Scientist: The target is a winged helix-turn-helix transcriptional regulator from Sulfolobaceae: MSSNSFDELPCSAKLVYKILEFYGPMTFSQLRNQTKLPTSTLRQALRVLKENGMINAGICLEDIRSRIYSLTECIELAKDV

The starting antibody Fv, numbered sequentially along each chain, is: VH: QVQLVQSGAEVKKPGSSVKVSCKASGGTSTSRSFSWVRQAPGQGLEWMGWIWHDIGLTNYAQKFQGRVIITADESSNTAYMELNSLKSEDTAVYYCAKYVRIRVIEGGRPTYEQELIWGQGTMVTVSS VL: DIVLTQTPLSLPVSLGDQASISCRSSQSPLDKDIIPLHHWYLQKPGQSPKLLIYKTHNRASGVPDRFSGSGSGTDFTLKISRVEAEDLGVYFCSQTGILEGWTFGAGTKLELK

Predicted starting complex, target first:
Amino acid sequence: MSSNSFDELPCSAKLVYKILEFYGPMTFSQLRNQTKLPTSTLRQALRVLKENGMINAGICLEDIRSRIYSLTECIELAKDV
Amino acid sequence: QVQLVQSGAEVKKPGSSVKVSCKASGGTSTSRSFSWVRQAPGQGLEWMGWIWHDIGLTNYAQKFQGRVIITADESSNTAYMELNSLKSEDTAVYYCAKYVRIRVIEGGRPTYEQELIWGQGTMVTVSS
Amino acid sequence: DIVLTQTPLSLPVSLGDQASISCRSSQSPLDKDIIPLHHWYLQKPGQSPKLLIYKTHNRASGVPDRFSGSGSGTDFTLKISRVEAEDLGVYFCSQTGILEGWTFGAGTKLELK
Repeated sequence: MSSNSFDELPCSAKLVYKILEFYGPMTFSQLRNQTKLPTSTLRQALRVLKENGMINAGICLEDIRSRIYSLTECIELAKDV
Repeated sequence: QVQLVQSGAEVKKPGSSVKVSCKASGGTSTSRSFSWVRQAPGQGLEWMGWIWHDIGLTNYAQKFQGRVIITADESSNTAYMELNSLKSEDTAVYYCAKYVRIRVIEGGRPTYEQELIWGQGTMVTVSS
Repeated sequence: DIVLTQTPLSLPVSLGDQASISCRSSQSPLDKDIIPLHHWYLQKPGQSPKLLIYKTHNRASGVPDRFSGSGSGTDFTLKISRVEAEDLGVYFCSQTGILEGWTFGAGTKLELK
């Protein structure tokens, strides 16, 4: 993906992306707590990120009714050598 | 490799201000976050604040709220920390620090390698 | 405000000893939705701090495997299996969050007996 696809995201989606980058995988409840977003806004942000291939949703092993969201591992930053 | 180079030492009078710069060079990090930490002689580390330019977040420790201004110049990859109304207890080494997230491992699981890099420090001495 | 309490504040050792440093956070773990990020740093005299352990148990690049971190909730531990001369200095624990900022413990000086 080009660097412009992050910059074109809605503000709520940018925030969710950076929270997942900073903390790692999170449940919906954890994301709501950390982002302070209303539920509908958080759902929309997650949908946008999923449609752009930027996150995955998996099953939380500790509570199978919960989803755990993570950044897609395909994103590569420039290496520091 | 990414390096943080800070501006040189300063001697200031009480009541004045200081502005320390921190330039990131080398590497191709896209992270636009910078943190500022100080350490008075013989003392521990004290967080002052940070800027997360990507999401428009600037956050200051309560102790420094109203006296510190942290900014970044994206085009020069440089962060600035300005501390106003200086007092003798502001005598300290001032560090900038930056998270750099690098690396996806080919042929296996992706692995994040995190580095928190620190500048060399800037001594600010406040004396009458 | 979050307070990190390190124990001990001074840890005299002989080379080759095991060393253990504890860090306790005042932040309550009562809300399962709070995820504090806990890190360890080493600062040698006249140097900038260097990251040792991030996210409780992950060694930073170039950190030898004699260093290990553990913990959960409010209690965190750094262990050195066999202390070497290069390990001497002041160890700081820290806790970070995007909205909370950065908190440091007071430091633990690892020094020769």

Colleague: All the structures and outcomes we discuss are computed predictions, not measurements.

Scientist: VL S61, in CDR-L2, has no lasting contact with the target. In what direction, if any, would S61T move binding?

Colleague: Predicted binding stays put. The threonine doesn't engage the target either, so its extra methyl group presumably has nothing to rest against. The starting design remains the parent sequence.

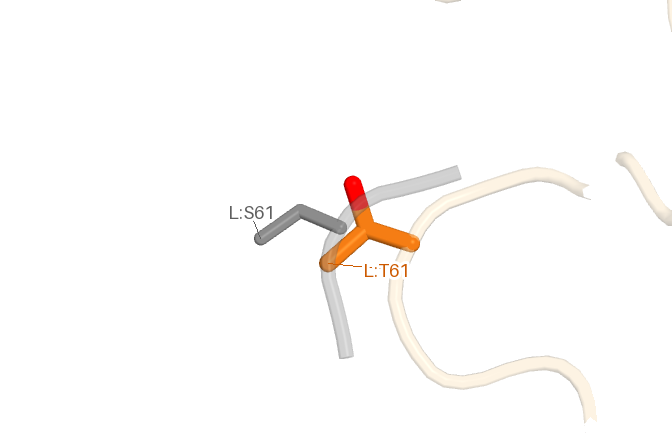
VL S61T, with no target residue near enough to draw; close-ups show the old side chain in gray, the new one in orange and target residues in blue. The close-ups each come from a single predicted structure, whose polar contacts are dashed; the text follows the consensus of the predictions, so the two can differ.

Scientist: VH D54, in CDR-H2, lies against target K18 and forms a salt bridge with it. If the parent sequence acquires D54R, which way does binding move?

Colleague: Downward, the prediction says. There is no reliable pose for this design, so its contacts are unknown. A reasonable inference is that arginine removes the salt bridge and brings a positive charge up to a lysine. We keep the aspartate.

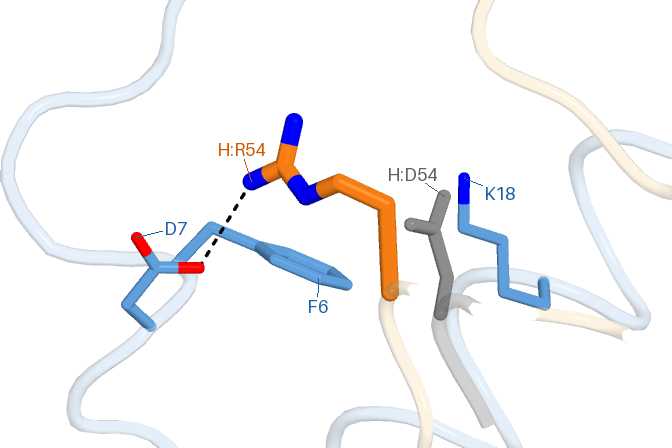
VH D54R with target F6, D7 and K18.

Scientist: VH R101, in CDR-H3, rests against target E21. Where does R101F stand relative to the parent sequence?

Colleague: Level with it in predicted binding. The phenylalanine meets target E21 and also F22. The added aromatic contact may just offset the loss of a positive charge near the glutamate. It isn't carried forward.

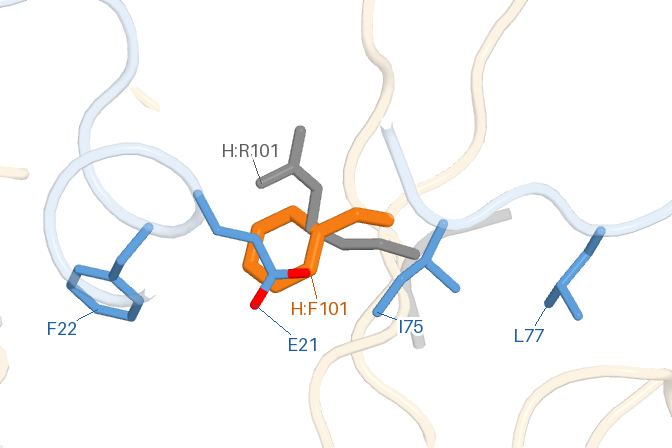
VH R101F with target E21, F22, I75 and L77.

Scientist: VL I98, in CDR-L3, sits against target I19, F22 and Y23, with a backbone hydrogen bond to Y23. Is the interaction likely to be reinforced by I98F?

Colleague: Yes, it is predicted to be. Phenylalanine keeps all of that and extends to target L15 and K18. The larger ring probably covers more of this largely hydrophobic helical face, including the hydrocarbon stem of the lysine. Elsewhere, VH I55 trades target L15 for F6, and VL D33 gains a hydrogen bond to target S29. This design becomes the parent sequence.

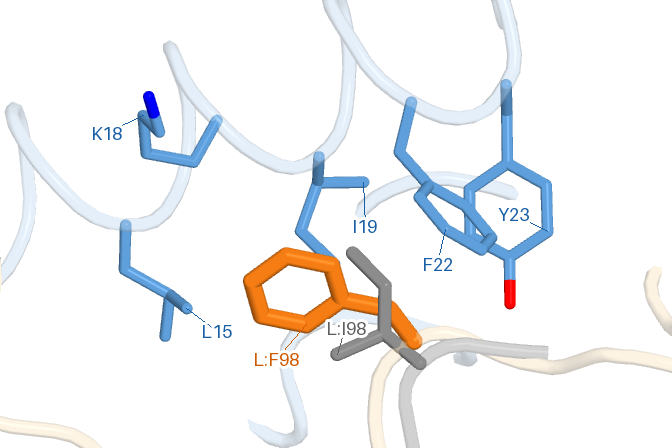
VL I98F with target L15, K18, I19, F22 and Y23.

Scientist: VH W52, in CDR-H2, now touches target K18 and F22. What happens to binding with W52E?

Colleague: It is expected to go up. The glutamate gives up F22 but forms a salt bridge with K18, so that lysine has both VH E52 and D54 as partners. The charge pairing seems to outweigh the lost aromatic contact and the nearby like charge of target E21. VH D54 also takes over from I55 against target F6. W52E joins VL I98F in the parent sequence.

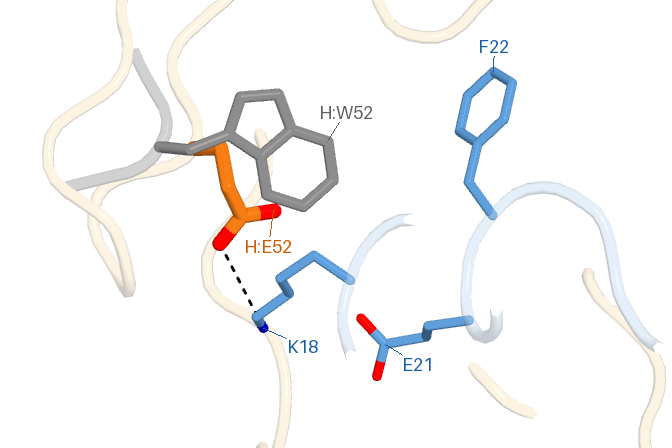
VH W52E with target K18, E21 and F22.

Scientist: VH T111, in CDR-H3, only grazes target E73. Would the antibody bind better or worse after T111R?

Colleague: Neither; the prediction is similar. Arginine could in principle pair with that glutamate, but it also just brushes it, with no salt bridge. Having an opposite charge in the neighborhood apparently isn't enough. We keep the threonine.

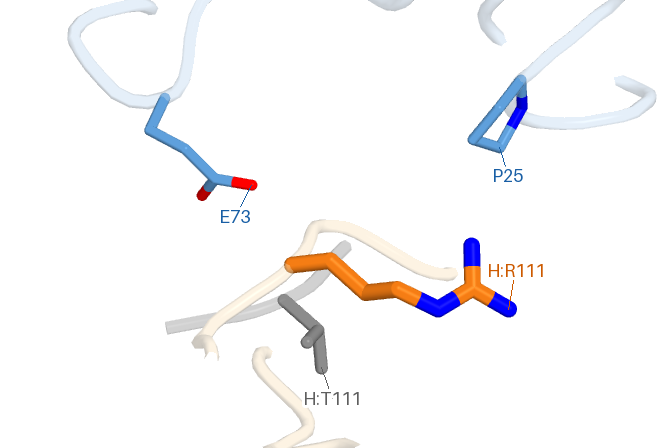
VH T111R with target P25 and E73.

Scientist: VH T28, in CDR-H1, makes no consistent contact with the target. In what direction, if any, would T28S move binding?

Colleague: No direction, as modelled. Serine stays clear of the target too, so the methyl group it lacks probably contributes little. The parent sequence stands.

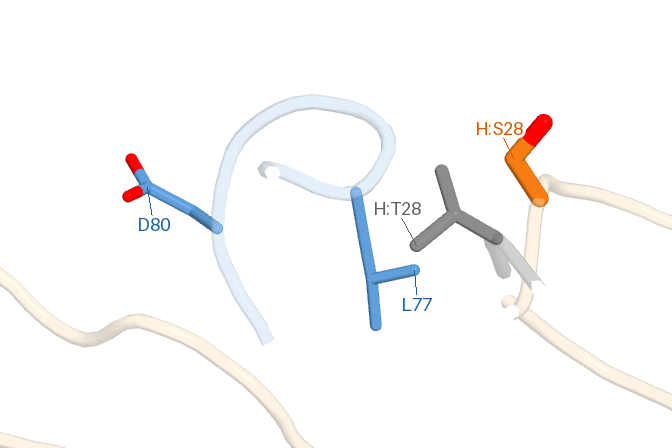
VH T28S with target L77 and D80.

Scientist: VH R103, in CDR-H3, leans on target E76. Suppose the parent sequence acquires R103L. Which way does binding go?

Colleague: Probably nowhere; the prediction is flat. Leucine settles against target I75 instead, and VH D54 loses touch with target F6. It looks like an exchange of one peripheral contact for another, and it isn't kept.

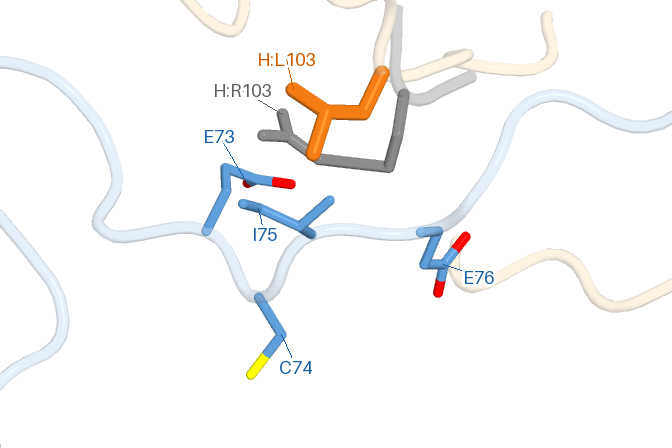
VH R103L with target E73, C74, I75 and E76.

Scientist: VL F98 lies across target L15, K18, I19, F22 and Y23, with its backbone bonded to Y23. How does F98K compare with the parent sequence?

Colleague: It falls behind in predicted binding. Lysine retains I19, F22, Y23 and the hydrogen bond, but loses L15 and K18. The antibody repositions, and although VL L99 moves onto target L15 and I19, VH E52 loses its salt bridge to K18. A flexible, positive side chain is probably a poor fit for a hydrophobic patch beside a lysine. Isoleucine, phenylalanine and lysine all make the backbone bond, which suggests the side chain decides the differences. Phenylalanine stays.

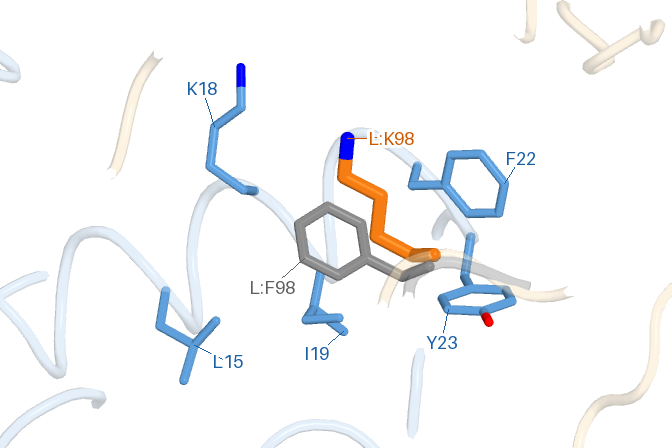
VL F98K with target L15, K18, I19, F22 and Y23.

Scientist: Back at VH T28, which doesn't hold on to the target, is T28H likely to reinforce the interaction?

Colleague: No, the model leaves it about as it is. Histidine skims target K79 and D80, near the end of the chain, seemingly too lightly to matter. Neither a smaller nor a larger residue has changed the outcome here, so threonine remains.

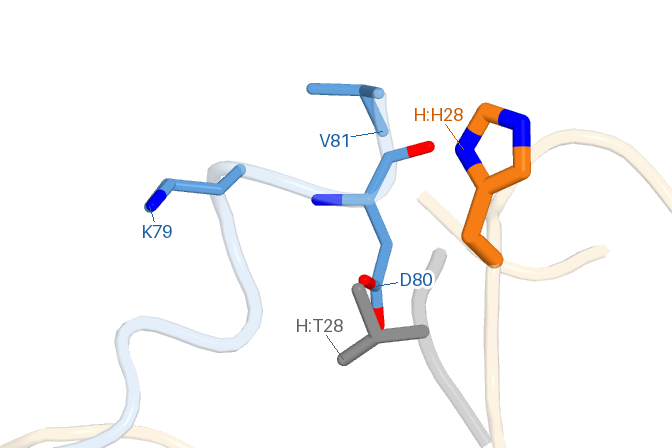
VH T28H with target K79, D80 and V81.

Scientist: VH Y112, in CDR-H3, has a glancing contact with target E73. What happens to binding with Y112L?

Colleague: It is predicted to stay put. Leucine has no stable contact with the target. Elsewhere, VH R101 gains a salt bridge with target E21, while VL D33 loses its backbone hydrogen bond to target N33. These changes may cancel, or each may count for little. The substitution is set aside.

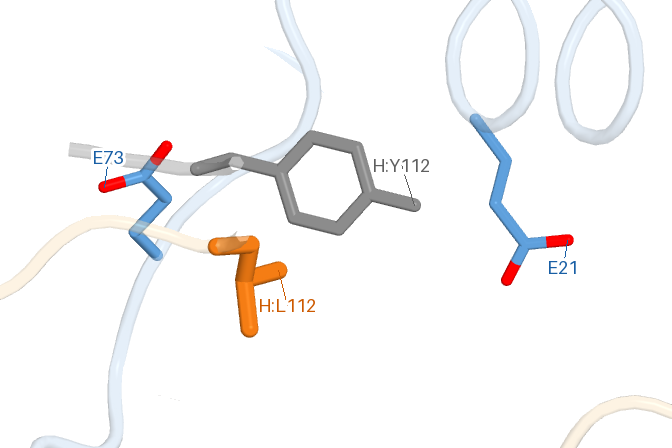
VH Y112L with target E21 and E73.

Scientist: VL D31, in CDR-L1, has no regular partner on the target. Is binding better or worse after D31N?

Colleague: Neither, by the prediction. Asparagine finds no partner either, so the charge it removes apparently matters little. The parent sequence is unchanged.

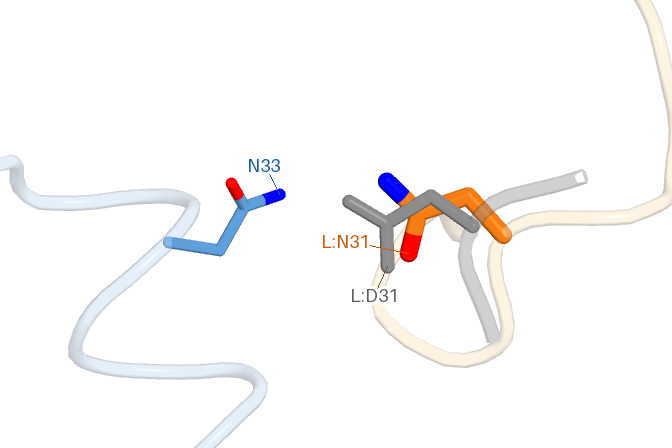
VL D31N with target N33.

Scientist: VH T30, in CDR-H1, also stays off the target. Which way, if any, would T30S move binding?

Colleague: Computed binding holds steady, and serine likewise stays off the target. VH I55 picks up target F6 and VH Y112 picks up target L77, but these contacts bring no clear gain. We keep the threonine.

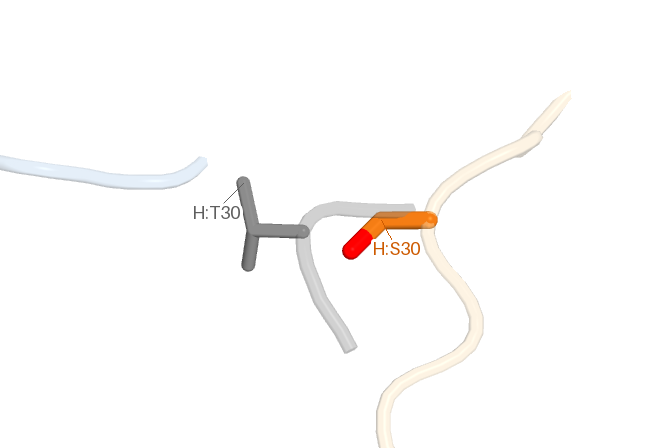
VH T30S, with the old binder laid onto the new pose and no target residue near enough to draw.

Scientist: VL L99, in CDR-L3, lightly touches target Q34 and K36. If the parent sequence acquires L99W, where does binding go?

Colleague: Upward, most likely, going by the prediction. Tryptophan rests against target L15 and hydrogen-bonds to the backbone of Q34. Its indole offers both a broad nonpolar face and an NH donor, which plausibly suits a spot where a leucine lies near exposed backbone. VH I55 regains target F6, while VL I35 loses target M26. VH E52 lies less closely against target K18 but keeps the salt bridge. L99W enters the parent sequence.

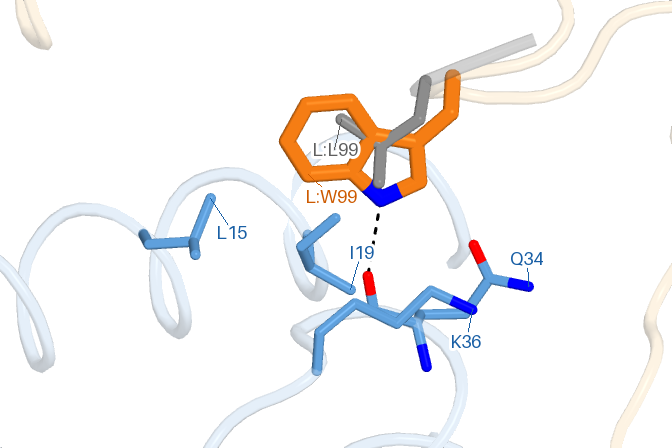
VL L99W with target L15, I19, Q34 and K36.

Scientist: VL K32, in CDR-L1, doesn't persistently touch the target. Where does K32Y stand relative to the parent sequence?

Colleague: Level with it, as predicted. The tyrosine doesn't engage the target, though the antibody sits somewhat differently and VL I35 loses target Q30. The contacts don't explain that movement. An aromatic ring seems to add little without a surface to cover, and it isn't kept.

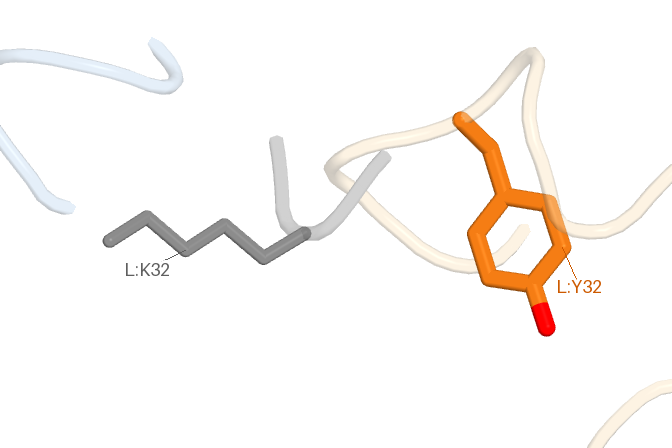
VL K32Y, with the old binder laid onto the new pose and no target residue near enough to draw.

Scientist: In the current parent sequence, VH R103 no longer has a dependable target contact. Is R103L likely to reinforce the interaction in this setting?

Colleague: No, predicted binding is left as is. Leucine just brushes target L77, VH R101 gains a salt bridge with target E73, and VH I55 loses target F6. The substitution makes little difference in either background, so this position is probably peripheral. Arginine stays.

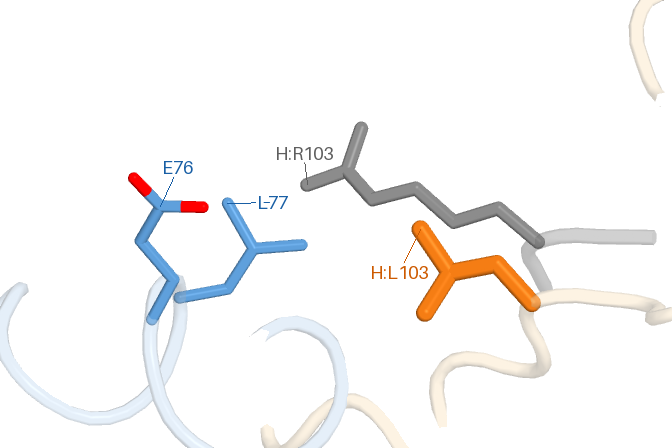
VH R103L with target E76 and L77.

Scientist: Which design comes out best overall?

Colleague: The one carrying VL I98F, VH W52E and VL L99W. It is predicted to bind far better than the start, with a confidently modelled interface. Its sequence is: VH: QVQLVQSGAEVKKPGSSVKVSCKASGGTSTSRSFSWVRQAPGQGLEWMGWIEHDIGLTNYAQKFQGRVIITADESSNTAYMELNSLKSEDTAVYYCAKYVRIRVIEGGRPTYEQELIWGQGTMVTVSS VL: DIVLTQTPLSLPVSLGDQASISCRSSQSPLDKDIIPLHHWYLQKPGQSPKLLIYKTHNRASGVPDRFSGSGSGTDFTLKISRVEAEDLGVYFCSQTGFWEGWTFGAGTKLELK

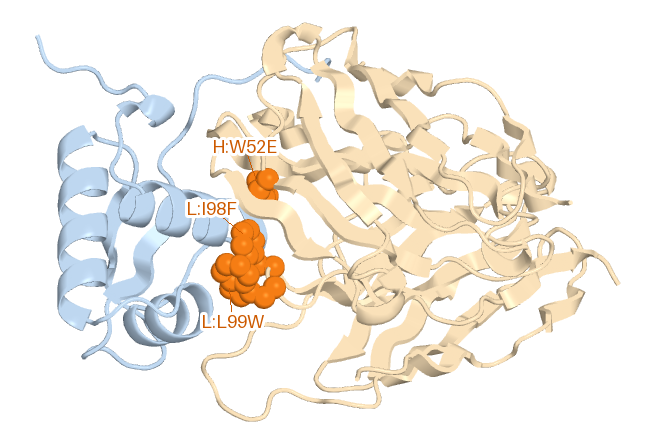
The whole final complex, with the target in pale blue, the binder in pale orange and the side chains that differ from the start as orange spheres.

Scientist: So what does this target want from a binder?

Colleague: The predictions favor covering the helical face formed by target L15, K18, I19, F22 and Y23. That means an aromatic ring at VL 98, with its backbone bonded to Y23, and tryptophan at VL 99 to meet L15 and the backbone of target Q34. They also favor acidic side chains at VH 52 and 54, both paired with target K18. Hydrophobic residues surround this core, although none is tested by substitution: VH I55 against target F6, K14 and K18, VL I35 against target Y23 and Q30, and VL L37 against target F22 and Y23.

The thing to avoid is positive charge at VH 54 or VL 98, close to target K18. The substitutions tried in CDR-H1, CDR-H3, CDR-L1 and CDR-L2 make little predicted difference, even when contacts appear around target E73 to L77. The modelled gains come from pairing with K18 and filling the hydrophobic surface beside it.